# Mutating a minibinder against a YlbF family regulator

The binder covered a mostly helical surface of its target, a YlbF family regulator. Along this surface, hydrophobic side chains lay among glutamines, arginines and a run of acidic residues.

Target sequence: MEQTLDRAVEVLIEQLLLTTEYTTYLKMKEKIEDDEECLNKIRRFRQLSDELQNLTDEQRIREAARIEAECDALCDDPRVLDFMQSEIDFVRLYQGIIGRIITEIDIED

Starting minibinder, 78 residues: SLREDLIEFAERLDRLYDKNPRKALFYLYLYYNMMPDYIIAREIEDEEEREEAIEKVAELLEFVVEMLDAFEEEEEEQ

Modelled complex:
Amino acid sequence: MEQTLDRAVEVLIEQLLLTTEYTTYLKMKEKIEDDEECLNKIRRFRQLSDELQNLTDEQRIREAARIEAECDALCDDPRVLDFMQSEIDFVRLYQGIIGRIITEIDIED
Amino acid sequence: SLREDLIEFAERLDRLYDKNPRKALFYLYLYYNMMPDYIIAREIEDEEEREEAIEKVAELLEFVVEMLDAFEEEEEEQ
Repeated sequence: MEQTLDRAVEVLIEQLLLTTEYTTYLKMKEKIEDDEECLNKIRRFRQLSDELQNLTDEQRIREAARIEAECDALCDDPRVLDFMQSEIDFVRLYQGIIGRIITEIDIED
Repeated sequence: SLREDLIEFAERLDRLYDKNPRKALFYLYLYYNMMPDYIIAREIEDEEEREEAIEKVAELLEFVVEMLDAFEEEEEEQ
């Protein structure tokens, strides 16, 4: 029984890796993998996102507009924007699967 | 419930991504940590620790929803 569930997960992963979204993501990742300037901007975007998530509500009120504006400014670089959009396209695909699981398997309280 | 609010917000962000994908990126990056954090929080055995973890996700979601609400309200006034 547990082996059957493991096999279903393996098939799902295999199908995810075959999607256009994943292969596009890999192309964009390869395009920037030696581009240190672009990678630093992507790291900064992620750092700002992590900062907002770890702030207190009082700090968020003061800092959110700056954080959002800086993240948006990082996306003025088309290399950053293109990569992050490709990443989000793939993540949306599997997050949709997780959302479906949570919706159809109702485990409340 | 937080579960329903997270699902509803995800659907809202999907619509935003179709219209304004650059604006949606910021919110989608925040959202993608919230759903896994919620799932993990539900599995915490200690009731006090579980409630604290769930509340942390709820507080972030509420703030992020208010951010997006404010942005969309400004666009409607233009």

The binder's second helix supplied most of the interface. Its first helix met the target near R92 and I102, and its third lay along the target's stretch from Q53 to E68. All structures and binding effects described here were computed, and none was measured. Each candidate was made from the best design so far and compared with it, and mutations always refer to the binder.

## 1. Y17->Q, R22->K and L60->I

In the model, Y17->Q, R22->K and L60->I together appeared to leave the binder no better or worse at binding the target. In the first helix, Y17 had rested against target I88, D89 and R92, whereas glutamine hydrogen-bonded to target Q85 and R92. Binder K22 kept the salt bridge to target D76 but not to D72, and binder I60 touched target Q53 but not R60. Gains and losses may have cancelled, and the starting design was retained.

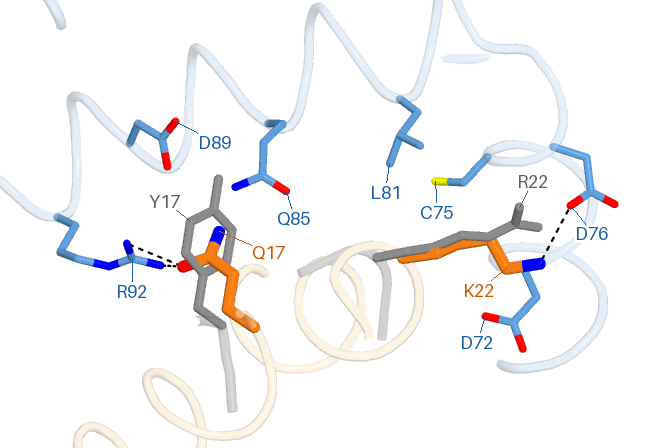
R22->K and Y17->Q, with old side chains in gray, new ones in orange, and target residues including D72, D76, Q85 and R92 in blue. These views use one predicted model apiece and draw its polar contacts as dashes; the description keeps to bonds found in a majority of the models.

## 2. R22->K

With R22->K alone, the binder's predicted hold on the target was essentially unchanged. The arginine, early in the second helix, had formed salt bridges with target D72 and D76 and a hydrogen bond to the D72 backbone. Lysine kept the D76 bridge and still lay against target C75 and L81. Binder K23 picked up target D72, which may have compensated. The mutation was not kept.

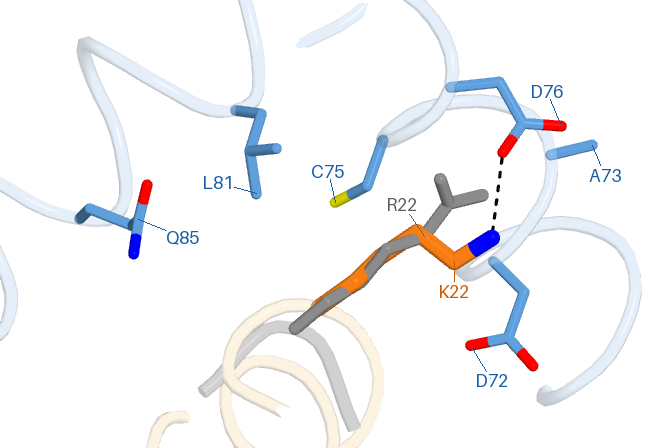
R22->K beside target D72, C75, D76 and L81.

## 3. M35->H

Next came M35->H, and predicted affinity was maintained. Methionine had reached from the second helix to target I102, while the more polar histidine only grazed target Q95. Binder R3 also let go of I102, suggesting that these contacts contributed little in this setting. The starting design remained the best so far.

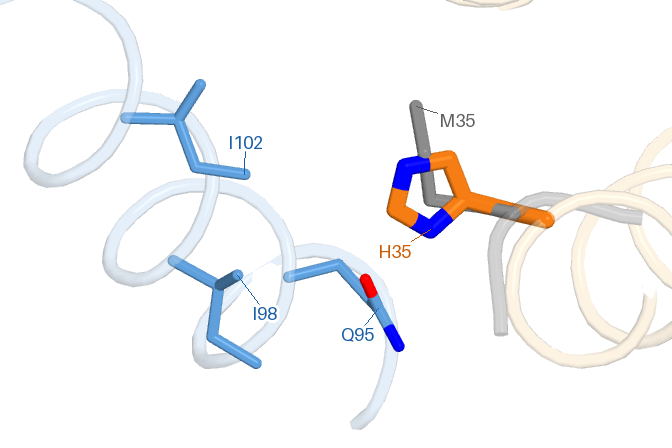
M35->H with target Q95, I98 and I102.

## 4. Y17->L

When Y17->L was modeled, the stability of the complex was about the same. Lacking a hydroxyl, leucine lost the hydrogen bonds to target D89 and the Q85 backbone and touched only R92. Binder L28 gained contact with that arginine too. The tyrosine's bonds seemed dispensable, perhaps because water can satisfy the same groups. Leucine was not adopted.

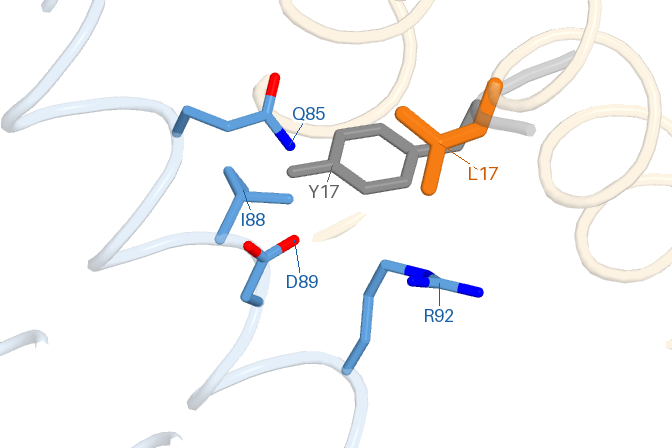
Y17->L with target Q85, I88, D89 and R92.

## 5. Y17->D, D18->Y and F63->E

This candidate combined Y17->D, D18->Y and F63->E, and its computed binding was weaker than that of the best design so far. Binder D17 formed a salt bridge with target R92 but sat near the negative D89, while binder Y18 found no lasting partner. In the third helix, E63 gave up the phenylalanine's contacts with target I61 and A64 and approached target D57. Charge repulsion and lost hydrophobic contact were both plausible causes, though no single mutation could be blamed. All were dropped.

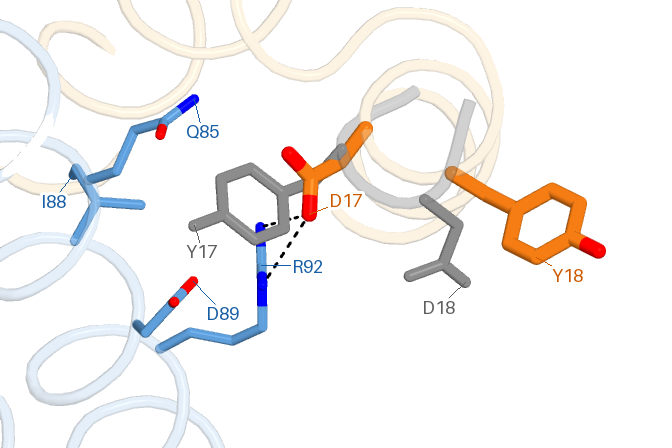
Y17->D and D18->Y near target Q85, I88, D89 and R92.

## 6. L60->Q

In the model, L60->Q appeared to make the binder worse at binding the target. This third-helix leucine had nestled against target Q53 and R60, but glutamine only brushed Q53, and binder F63 lost target I61. Even polar side chains have nonpolar stems, and leucine probably covered those of the target better. Leucine stayed.

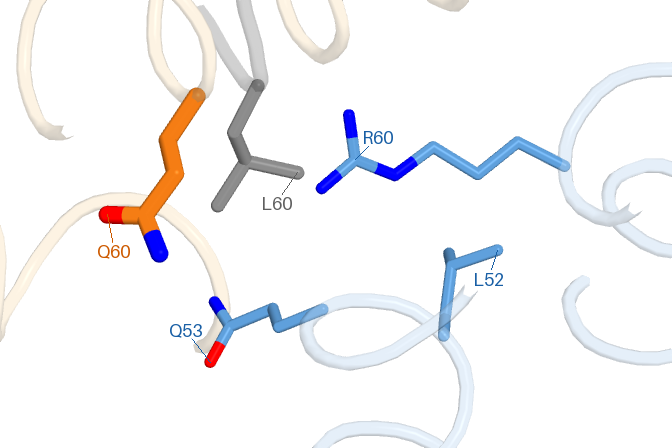
L60->Q facing target L52, Q53 and R60.

## 7. Y32->F

In the Y32->F variant, the binder's computed grip on the target was about the same. From the second helix, tyrosine had contacted target I88, V91, R92 and Q95 and hydrogen-bonded to the R92 backbone. Phenylalanine kept target V91 and bonded to Q95 through its own backbone. The hydroxyl therefore seemed unnecessary, but the mutation was not carried forward.

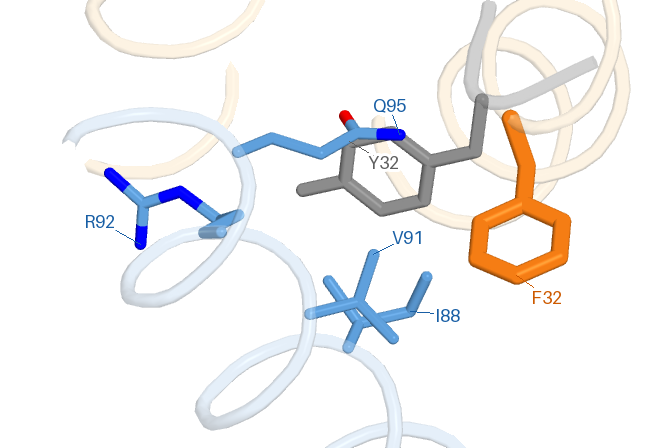
Y32->F among target I88, V91, R92 and Q95.

## 8. Y32->V

Y32->V followed, and predicted affinity improved. Valine made the same contacts as phenylalanine, touching target V91 and bonding through its backbone to Q95, so these alone did not explain the gain. Its smaller size may have let the helix settle differently: binder L28 reached target R92, and binder R3 and Y29 gained hydrogen bonds to target I107 and Q53, respectively, although some other contacts lapsed. This became the best design so far.

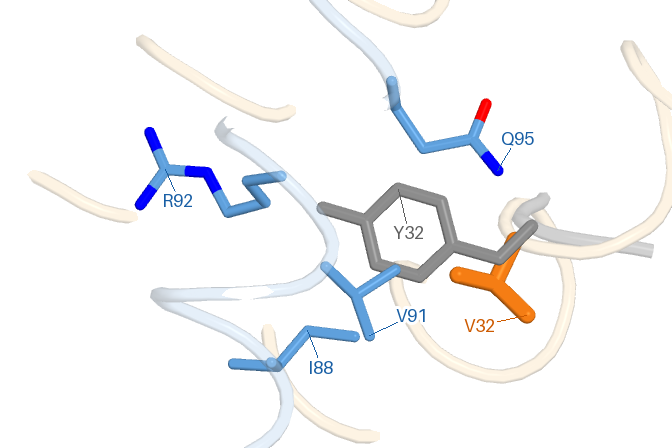
Y32->V among target I88, V91, R92 and Q95.

## 9. L60->I

When L60->I was modeled on the design carrying V32, the complex was destabilized. Isoleucine kept target Q53 but lost target R60, and binder Y29 lost its backbone hydrogen bond to Q53. Isoleucine is leucine's size but branches closer to the backbone, so shape seemed to matter here. The same mutation had shown no net cost in candidate 1, where other residues differed. It was discarded.

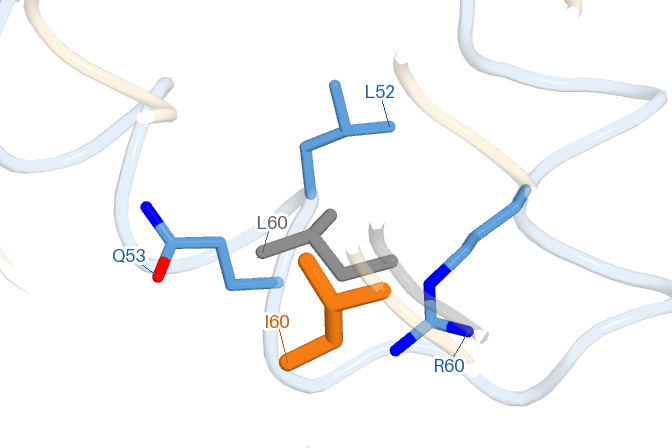
L60->I facing target L52, Q53 and R60.

## 10. R22->K, L25->T and R42->Q

For the candidate with R22->K, L25->T and R42->Q, predicted binding was stronger than that of the best design so far. All three lay in the second helix. K22 again kept the salt bridge to target D76 and released D72. L25 had touched target M84, Q85 and I88, whereas the smaller threonine met target L81. Q42 lost the arginine's hydrogen bond to the target E108 backbone.

Nearby, binder Y17 came to rest against target Q85, possibly using room left by the leucine. R22->K had been neutral earlier, which hinted at the other mutations without isolating either. All three joined V32 in the new best design so far.

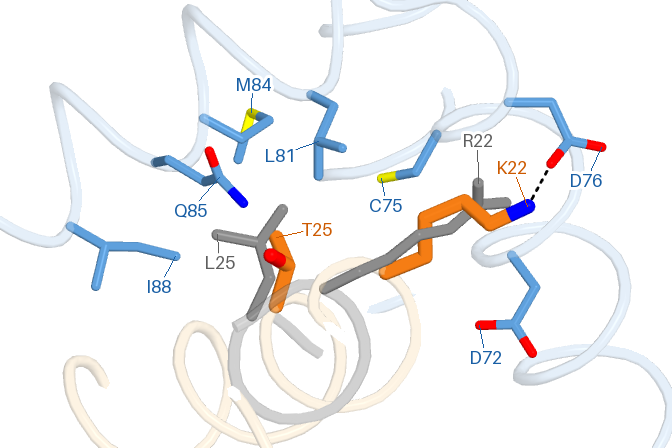
R22->K and L25->T with target D72, D76, L81, M84, Q85 and I88.

## 11. F26->K

In the model, F26->K appeared to leave the binder far worse at binding the target. The ring had projected from the second helix onto target E68 and C71. Lysine touched target F45 and C71 and formed salt bridges with E68 and D72. Such pairs can look attractive, but they probably failed to repay the cost of removing an aromatic ring and drawing a charge partly out of water. Phenylalanine stayed.

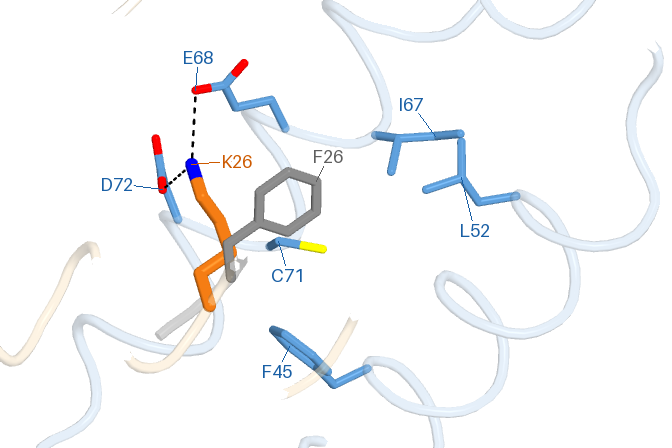
F26->K with target F45, E68, C71 and D72.

## 12. R3->K, M34->A and M35->H

With R3->K, M34->A and M35->H, the binder's predicted hold was far weaker. In the first helix, R3 had hydrogen-bonded to target T103 and formed a salt bridge with E108. Lysine, lacking arginine's broad bonding group, merely skimmed T103. Binder H35 touched target Q95 as methionine had, and neither residue at binder position 34 made steady contact. Losing the arginine was the most visible explanation, but the methionine changes could also have contributed, perhaps through the binder's own fold. None was kept.

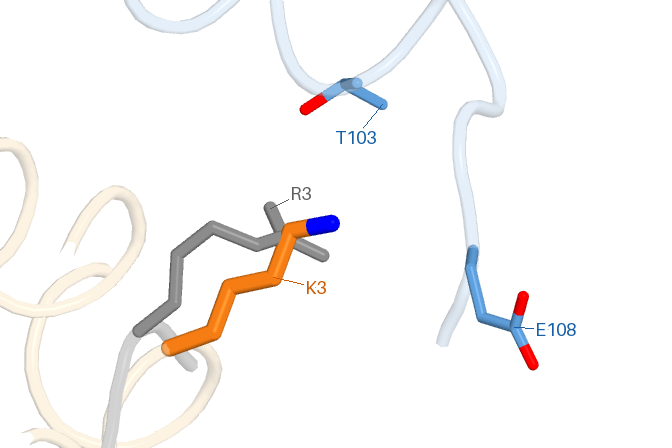
R3->K beside target T103 and E108.

## 13. L60->D

The next mutation was L60->D, and predicted affinity worsened sharply. Aspartate replaced leucine's packing against target Q53 and R60 with a salt bridge to that arginine. Meanwhile, binder K56 came near the same positive charge, and binder F63 lost target I61. As with glutamine and isoleucine, the likely cost was the loss of leucine's nonpolar fit, so leucine was retained.

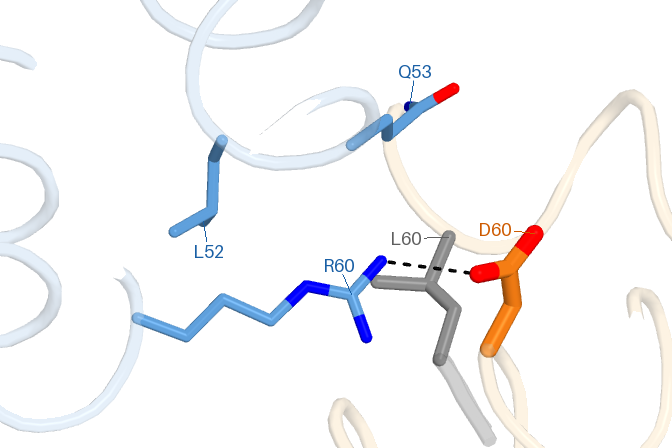
L60->D facing target L52, Q53 and R60.

## 14. K22->R, T25->L and V32->Y

When K22->R, T25->L and V32->Y were modeled, the complex was greatly destabilized. These restored the starting residues, leaving only Q42 changed. Binder R22 regained target D72, L25 regained target M84, Q85 and I88, and Y32 again reached target I88. However, binder R3 lost its hydrogen bond to target T103, and binder Y17 shifted from target Q85 toward D89. Broader contact from bulkier residues evidently did not ensure a better fit, and R42->Q alone seemed insufficient to explain the earlier gains. The reversions were rejected.

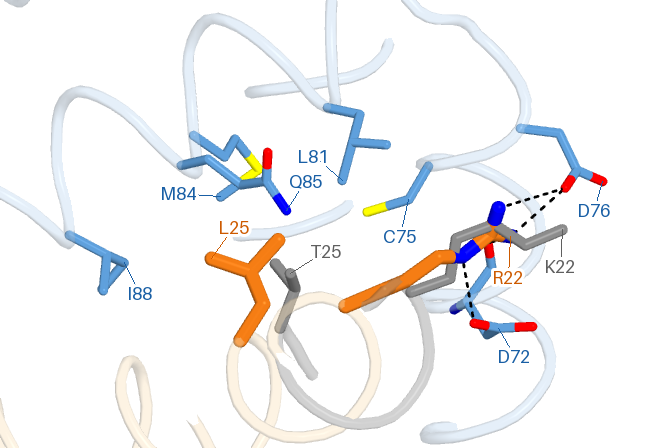
K22->R and T25->L with target D72, D76, L81, M84, Q85 and I88.

## 15. S1->N, L28->I and L30->F

This candidate carried S1->N, L28->I and L30->F, and its computed binding fell below that of the best design so far. The binder's first residue lost a faint contact with target D109. In the second helix, I28 still met target I88 and R92, while F30 still met target L52 and Q53 and added a backbone hydrogen bond to Q53. These local contacts did not explain the decline, though farther away binder R3 lost its bond to target T103 and binder I39 lost target I102. The set was dropped.

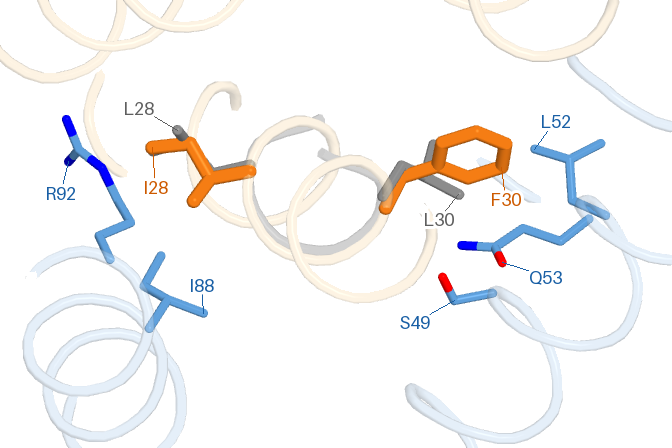
L30->F and L28->I with target S49, L52, Q53, I88 and R92.

## 16. F71->H

In the model, F71->H appeared to make binding neither better nor worse. This third-helix phenylalanine had no persistent contact with the target, whereas histidine touched and hydrogen-bonded to target E68. That glutamate already engaged binder K23 and Y27, so another partner may have added little. The mutation was not kept.

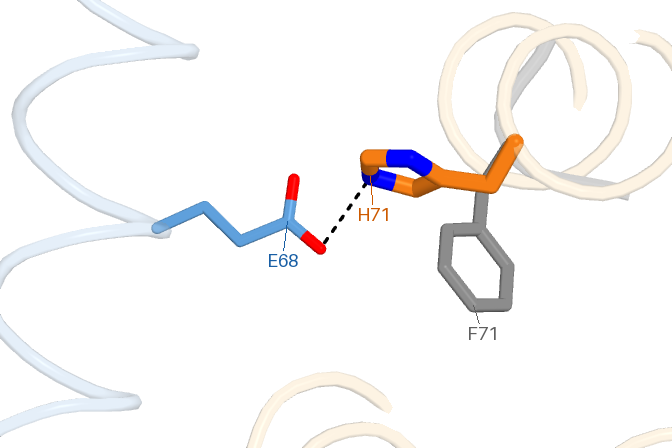
F71->H beside target E68.

## The overall best design

Candidate 10 was the best overall. It carried R22->K, L25->T, Y32->V and R42->Q, was predicted to bind better than the starting design, and had a confidently modeled interface.

Final sequence: SLREDLIEFAERLDRLYDKNPKKATFYLYLYVNMMPDYIIAQEIEDEEEREEAIEKVAELLEFVVEMLDAFEEEEEEQ

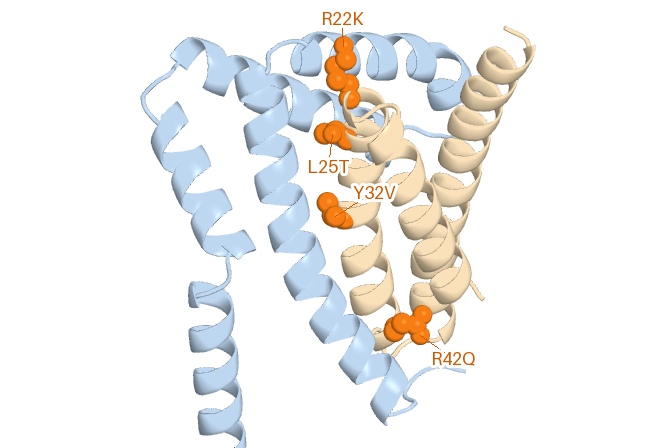
The whole final complex, with the target in pale blue, the binder in pale orange and the side chains changed from the start as orange spheres.

## What this target wants from a binder

The predictions favored a largely hydrophobic second helix, with an aromatic ring at binder position 26 against target E68 and C71, accompanied by L28, Y29 and L30. They preferred a compact valine to an aromatic residue at position 32, beside target V91. Threonine at 25 was favored in combination with K22 and Q42, and either positive residue at 22 could pair with target D76.

On the flanks, the predictions favored leucine at binder position 60, against target Q53 and R60. Keeping binder F63 over target I61 and A64, and binder R3 near target T103 and E108, also looked prudent, though that evidence came from combined mutations. Binder positions 17, 35 and 71 each tolerated a single substitution.

The models argued against replacing F26 or L60 with a charged residue, even when a salt bridge resulted, and against restoring the larger residues at 22, 25 and 32 together. More tentatively, they disfavored adding acidic side chains near target D57 and D89.